Client: The target is the YcgL domain-containing protein MS1047 from Mannheimia succiniciproducens: MLCAIYKSKKKEGMYLYVAKRDYFDEVPETLKMAFGTPNFVMLFNLLGEKKLVRAENQEVLKHIQEQGFYLQMPPKQESLFEQFKAEQKAKQTKNKTALKVR

The starting design is an 80-residue minibinder: SNNLSELDEDVLILFVEIMQWDQQGKKDEVQEQAEDLLGFIKYYGAKNLKPITKRVVRVVLASIKGYEEVKRKLIEALKQ

Here is the predicted structure of the unmutated complex.
Amino acid sequence: MLCAIYKSKKKEGMYLYVAKRDYFDEVPETLKMAFGTPNFVMLFNLLGEKKLVRAENQEVLKHIQEQGFYLQMPPKQESLFEQFKAEQKAKQTKNKTALKVR
Amino acid sequence: SNNLSELDEDVLILFVEIMQWDQQGKKDEVQEQAEDLLGFIKYYGAKNLKPITKRVVRVVLASIKGYEEVKRKLIEALKQ
């Protein structure tokens, strides 16, 4: 089964997989707004021998069949959420280290 | 622009990821990210999310079964 892969110009490293080229009807409108203009990358055979780098072929296939798309997150990115999480982890690590040293 | 803020975009994308993880059976990942998003929304203030963003979050939360305590807290946080 072929899927169409698009990359986001706005959100570097983010990819959107859909059932066929130019078919975004089942992608939530707000997700389309967040993703920005989709730039076509390739058709990919989810049932072929090649494996996706940052996703499992079968998980992507299942999600496309059930929801009409799959959103692939970048491995790491600068975001408000990642900054928030880093600050929370730093707070937890500081408290843990203080307990051990003290 | 008339488009979403960075805060709205982060919230939307991360709840889409929760929906995808739930379908994959990754319950621990769903629970952990939902807790982190609760803190994130409280930190930046739910008033700074557009109503359409809050609506999508509520739809995602209704679509996943379980996680009742963190879902309750998230719904309450969105009212702030």

What does the site look like?

Consultant: Binder helix 1 lies across a largely hydrophobic surface that includes target Met14, Leu31, Leu71 and Met73, with target Lys10 and Lys11 alongside. Helix 2 covers target Leu80, Phe81 and Phe84, and helix 3 reaches target Thr30. All structures and binding effects here are computed predictions, not measurements.

Client: Each step is compared with the reference, the best design so far. Is binder Val56→Gln an improvement over the start?

Consultant: Yes, a large predicted improvement, and it becomes the reference. Val56 in helix 3 simply rests against target Thr30. Glutamine keeps that contact, adds a hydrogen bond to it and reaches target Met33. Its length and polar tip probably suit a threonine, which offers both a methyl and a hydroxyl group.

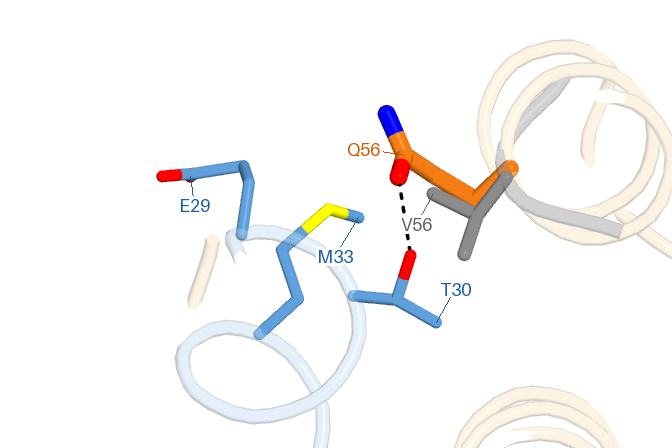
Val56→Gln beside target Glu29, Thr30 and Met33, with the old side chain gray, the new one orange and target residues blue. Only one of the repeated predictions is pictured each time, with dashes for its possible hydrogen bonds; the text goes by what most predictions agree on, which may be fewer bonds.

Client: Do Leu14→Ala and Gln20→Met together improve or worsen binding?

Consultant: They worsen predicted binding greatly, so neither is kept. Both sit in helix 1. Ala14 still touches target Phe81. Met20 lies against target Phe69 and Leu71, but lacks glutamine's hydrogen bond to the Leu71 backbone and its contacts with target His63 and Tyr70. Those losses may matter, though the substitutions are not separated here.

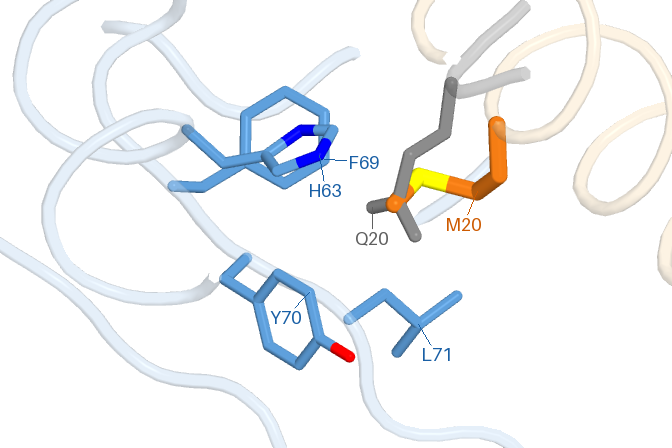
Gln20→Met near target His63, Phe69, Tyr70 and Leu71.

Client: Would Ile13→Met with Leu14→Ala disrupt binding?

Consultant: No, the pair enhances modelled binding and joins the reference. In helix 1, Met13 keeps target Met14 and trades target Ala34, Leu71 and Met73 for Lys11 and Pro74, while Ala14 stays against target Phe81. A flexible, unbranched chain may fit better at 13, but the credit belongs to the pair. Alanine's acceptance here casts suspicion on Met20 in the previous step.

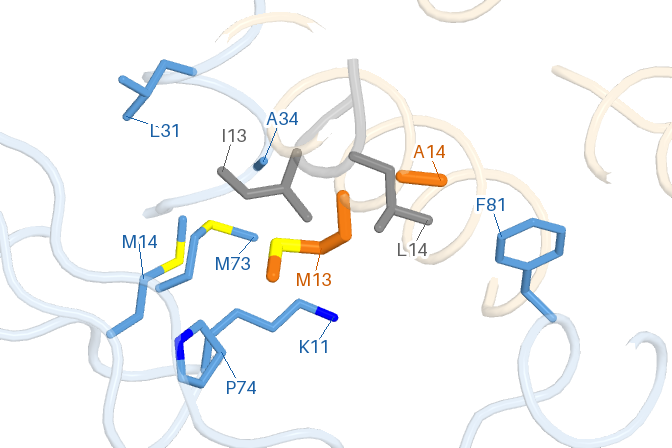
Ile13→Met and Leu14→Ala among target Lys11, Met14, Met73, Pro74 and Phe81.

Client: Tell me whether Asp22→Asn with Tyr43→Lys affects binding.

Consultant: It doesn't appear to in the prediction, and the reference stands. Position 22 has no stable target contact either way. Lys43 in helix 2 meets target Phe84 as tyrosine does and adds a salt bridge to target Glu87, without evident benefit.

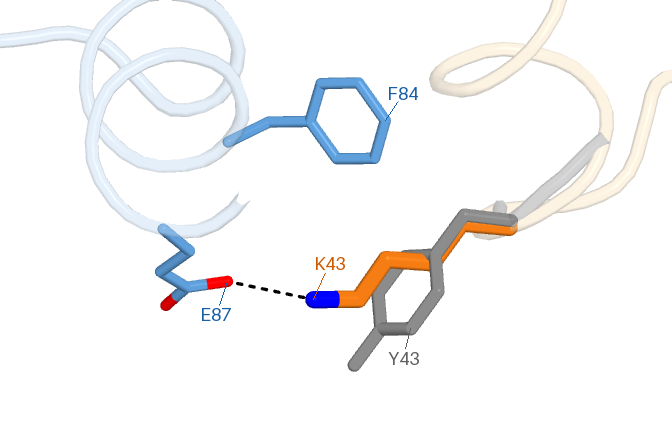
Tyr43→Lys beside target Phe84 and Glu87.

Client: Does Gly39→Phe give the target a stronger partner?

Consultant: No, a predicted equivalent, so glycine stays. In helix 2, glycine only grazes target Phe84, whereas phenylalanine settles against it. Binder Asp10 meanwhile loses its packing with target Phe81, which might offset the gain.

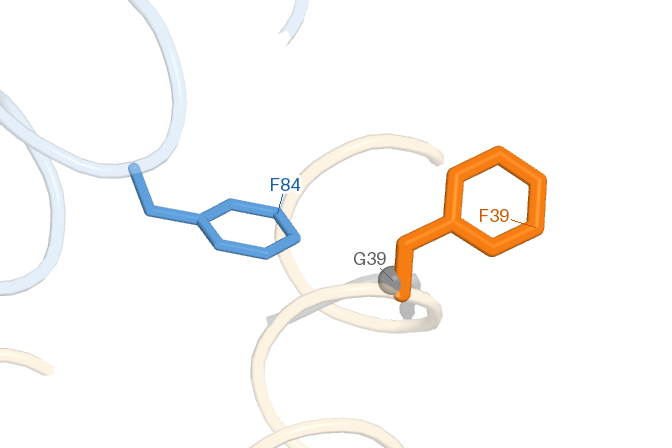
Gly39→Phe next to target Phe84.

Client: Does Gln20→Met with Gln23→Ser reduce the binder's hold?

Consultant: Yes, the computed hold is reduced, and the pair is dropped. Helix 1 gives up two hydrogen bonds, from Gln20 to the target Leu71 backbone and from Gln23 to target Gln67. Met20 contacts target Leu71 and Met73, and Ser23 just brushes target His63, apparently too little to compensate.

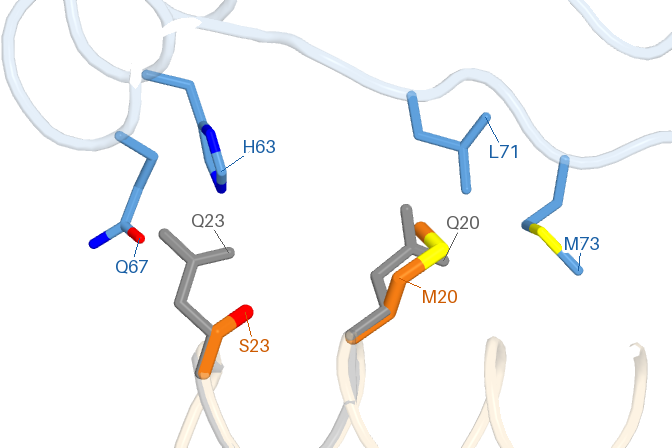
Gln20→Met and Gln23→Ser with target His63, Gln67, Leu71 and Met73.

Client: Is Gln20→Met with Asp36→Tyr an improvement?

Consultant: No, it is a predicted setback. Tyr36 in helix 2 keeps target Phe81 and Lys85 and extends to target Gln88 and Lys89. However, position 20 again loses its hydrogen bond, and binder Glu17 sits near the like charge of target Glu82. Either substitution could be responsible.

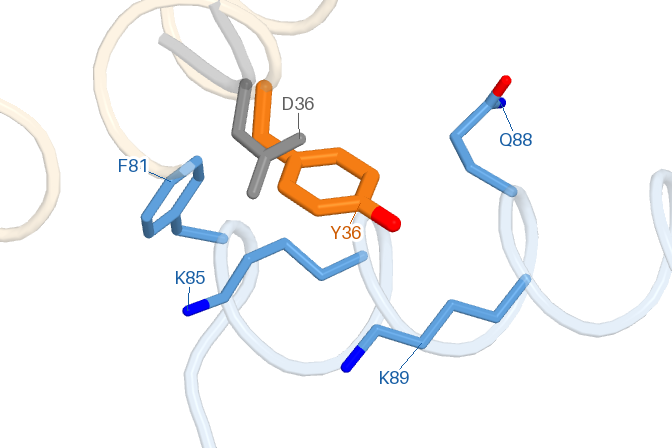
Asp36→Tyr among target Phe81, Lys85, Gln88 and Lys89.

Client: Does Gln20→Met with Tyr43→Met improve or worsen binding?

Consultant: Neither; it looks neutral in the model, and the reference stays. Met43 preserves the contact with target Phe84. Met20 touches target Leu71 without the hydrogen bond, and the same two glutamates approach each other. Those changes therefore don't always bring a net penalty, and the contacts don't explain why this pair escapes one.

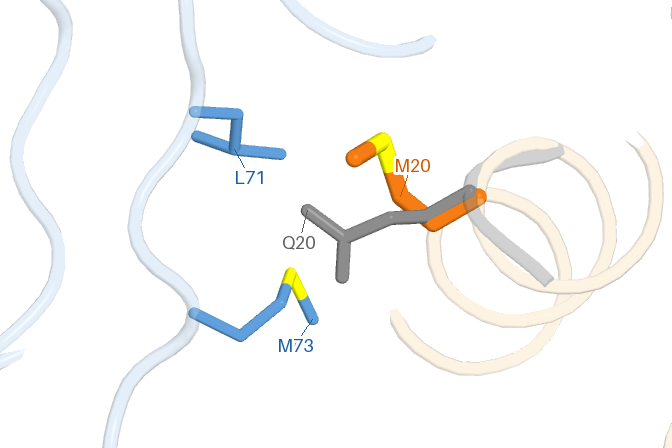
Gln20→Met beside target Leu71 and Met73.

Client: Would Leu7→Asp with Asp36→Lys disrupt binding?

Consultant: Yes, predicted binding is severely disrupted. The complex is too uncertain for its contacts to be read. In the reference, Leu7 of helix 1 skims target Leu80, and Asp36 lies against target Phe81 and Lys85. A charge beside that leucine, or a lysine facing another lysine, could plausibly be costly.

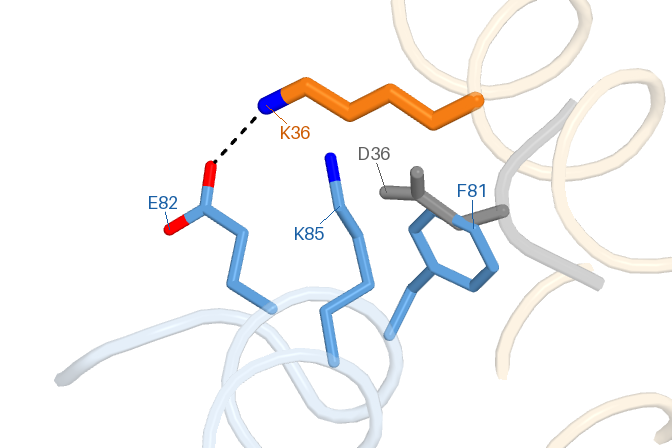
Asp36→Lys with target Phe81, Glu82 and Lys85.

Client: Tell me whether Leu37→Tyr with Tyr44→Met affects binding.

Consultant: It seems to: modelled binding weakens. In helix 2, Tyr37 still meets target Phe81, while Met44 gives up a faint contact with target Leu80. Binder Asp10, Ala14 and Gln33 all lose their packing with Phe81, suggesting that the larger ring displaces its neighbours.

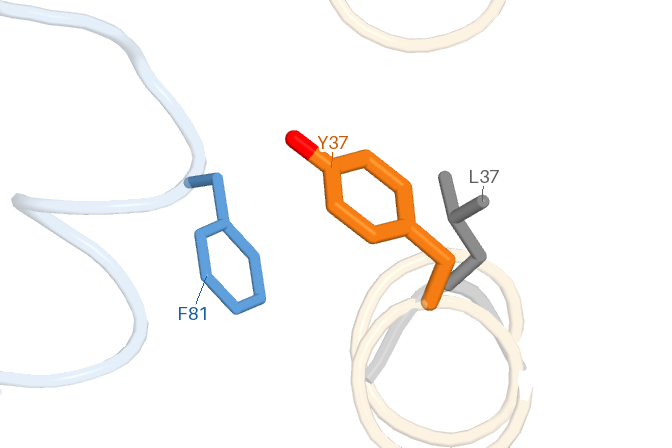
Leu37→Tyr next to target Phe81.

Client: Does Gln23→Tyr with Gly39→Tyr make a stronger partner?

Consultant: No, an equivalent one is expected, so neither is adopted. Tyr23 swaps the hydrogen bond to target Gln67 for one to target Glu66 and leans on target His63 and Gln67. Tyr39 covers target Phe84. Once more, a ring at 39 adds contact without a visible return.

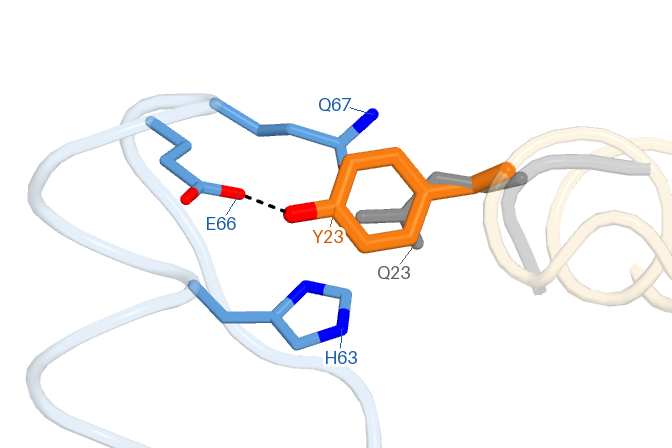
Gln23→Tyr near target His63, Glu66 and Gln67.

Client: Does Glu6→Val with Tyr43→Trp reduce the hold?

Consultant: Yes, the predicted hold is reduced. Val6 in helix 1 still touches target Leu80, and Trp43 still touches target Phe84. Binder Asp10 shifts its packing from target Phe81 to Ser79, but the contacts offer no clear cause.

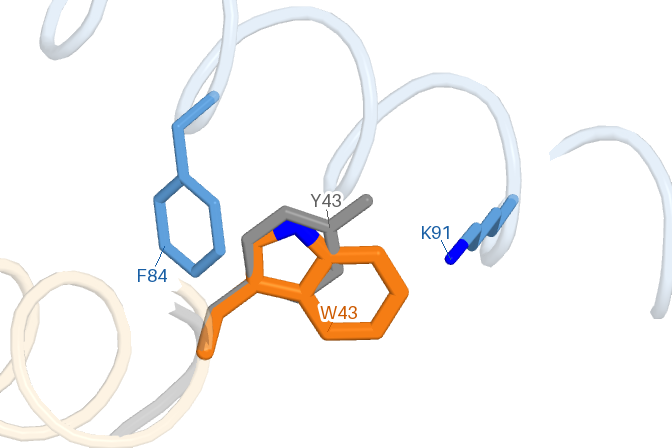
Tyr43→Trp beside target Phe84 and Lys91.

Client: Is Gln20→Leu with Val60→Leu an improvement?

Consultant: No, it is a large computed setback. Leu20 meets target Met73, and its side chain cannot hydrogen-bond to target Leu71. Leu60 in helix 3 stays on target Thr30, but binder Met19 loses that threonine and binder Gln56 rearranges its hydrogen bonding to it. Lost polarity at 20 and crowding around the threonine are both possible causes.

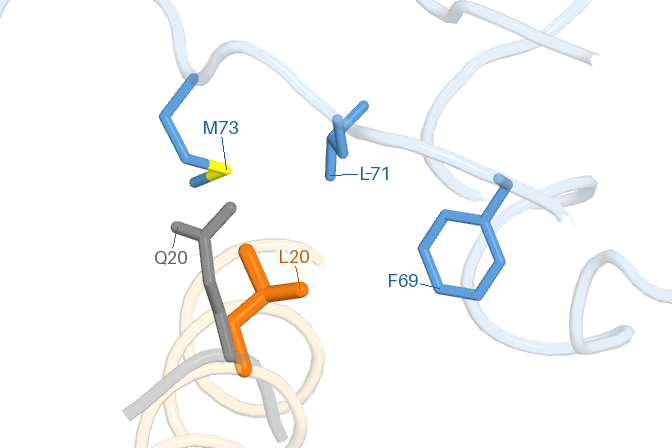
Gln20→Leu among target Phe69, Leu71 and Met73.

Client: Does Asp36→Glu with Tyr44→Ala improve or worsen binding?

Consultant: Neither; the prediction is neutral and the reference is unchanged. Glu36 retains the negative charge and the contacts with target Phe81 and Lys85. Ala44 loses a marginal contact with target Leu80, so that ring seems dispensable. Binder Asp10 also lets go of target Phe81 without apparent cost.

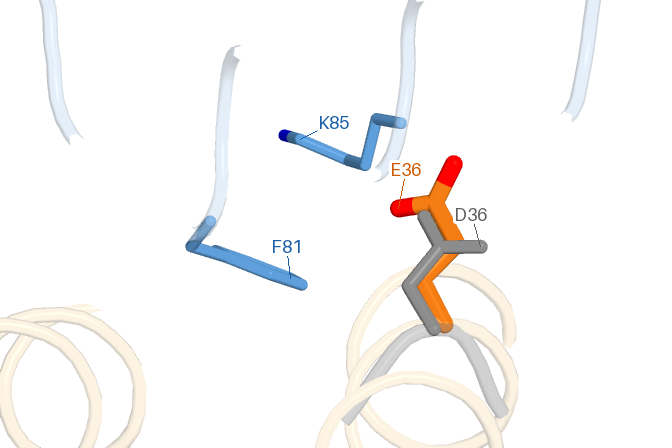
Asp36→Glu beside target Phe81 and Lys85.

Client: Would Phe15→Leu with Gln23→Arg disrupt binding?

Consultant: No, the pair enhances predicted binding and enters the reference. In helix 1, Phe15 has no lasting target contact, whereas leucine reaches target Thr30. Arg23 keeps the hydrogen bond to target Gln67 and lays its long chain against that residue and target Phe69. Either gain could contribute, even as binder Gln20 loses its bond to target Leu71.

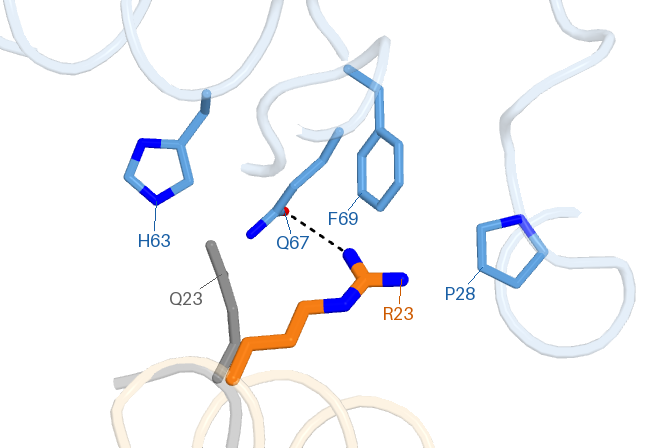
Gln23→Arg near target Pro28, His63, Gln67 and Phe69.

Client: Tell me whether Arg23→Ser affects binding.

Consultant: It doesn't appear to in the model, so arginine stays. Serine hardly reaches target Gln67 and loses target Phe69, while binder Gln20 regains its hydrogen bond to target Leu71. Perhaps Leu15 supplies much of the previous gain, or perhaps the restored bond makes up for arginine.

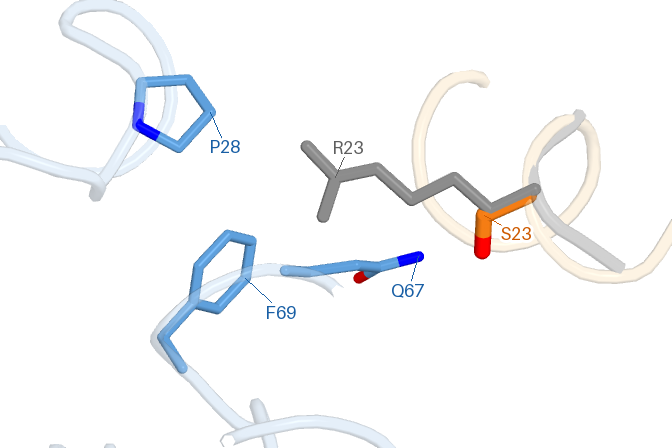
Arg23→Ser with target Pro28, Gln67 and Phe69.

Client: Which design is best overall?

Consultant: The one carrying Ile13→Met, Leu14→Ala, Phe15→Leu, Gln23→Arg and Val56→Gln, which has a confidently modelled interface and is predicted to bind far better than the start: SNNLSELDEDVLMALVEIMQWDRQGKKDEVQEQAEDLLGFIKYYGAKNLKPITKRQVRVVLASIKGYEEVKRKLIEALKQ

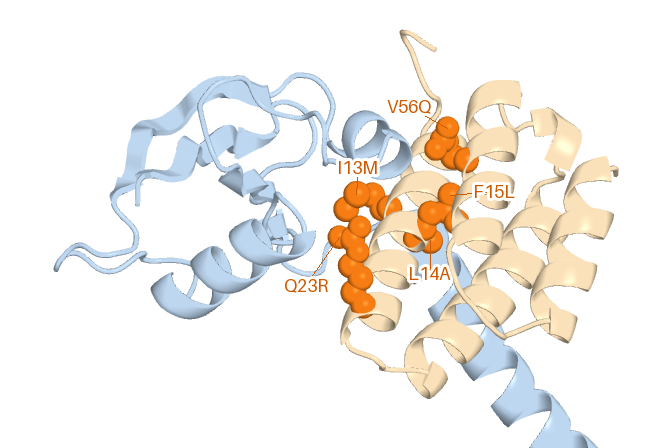
The whole final complex, with the target pale blue, the binder pale orange and side chains that differ from the start as orange spheres.

Client: What does this target want from a binder?

Consultant: The predictions most clearly favor glutamine at binder 56, where it can both pack and hydrogen-bond at target Thr30. They also favor a hydrophobic face on helix 1, made of Leu12, Met13, Ala14, Leu15, Val16 and Met19. Beside it, binder Glu9 pairs with target Lys10 and Lys11, and binder Asp10 bonds to the backbone of target Leu80 and Phe81. Binder Phe40 covers those two residues and target Phe84.

Glutamine is the safer choice at binder 20, since most variants with a hydrophobic replacement fare worse, and an acidic residue is safer at 36. Position 23 accepts varied side chains, and rings at 39 bring no evident gain. The predictions argue against Asp7 with Lys36, Leu20 with Leu60, Tyr37 with Met44, and Val6 with Trp43, though each of those warnings applies to the pair.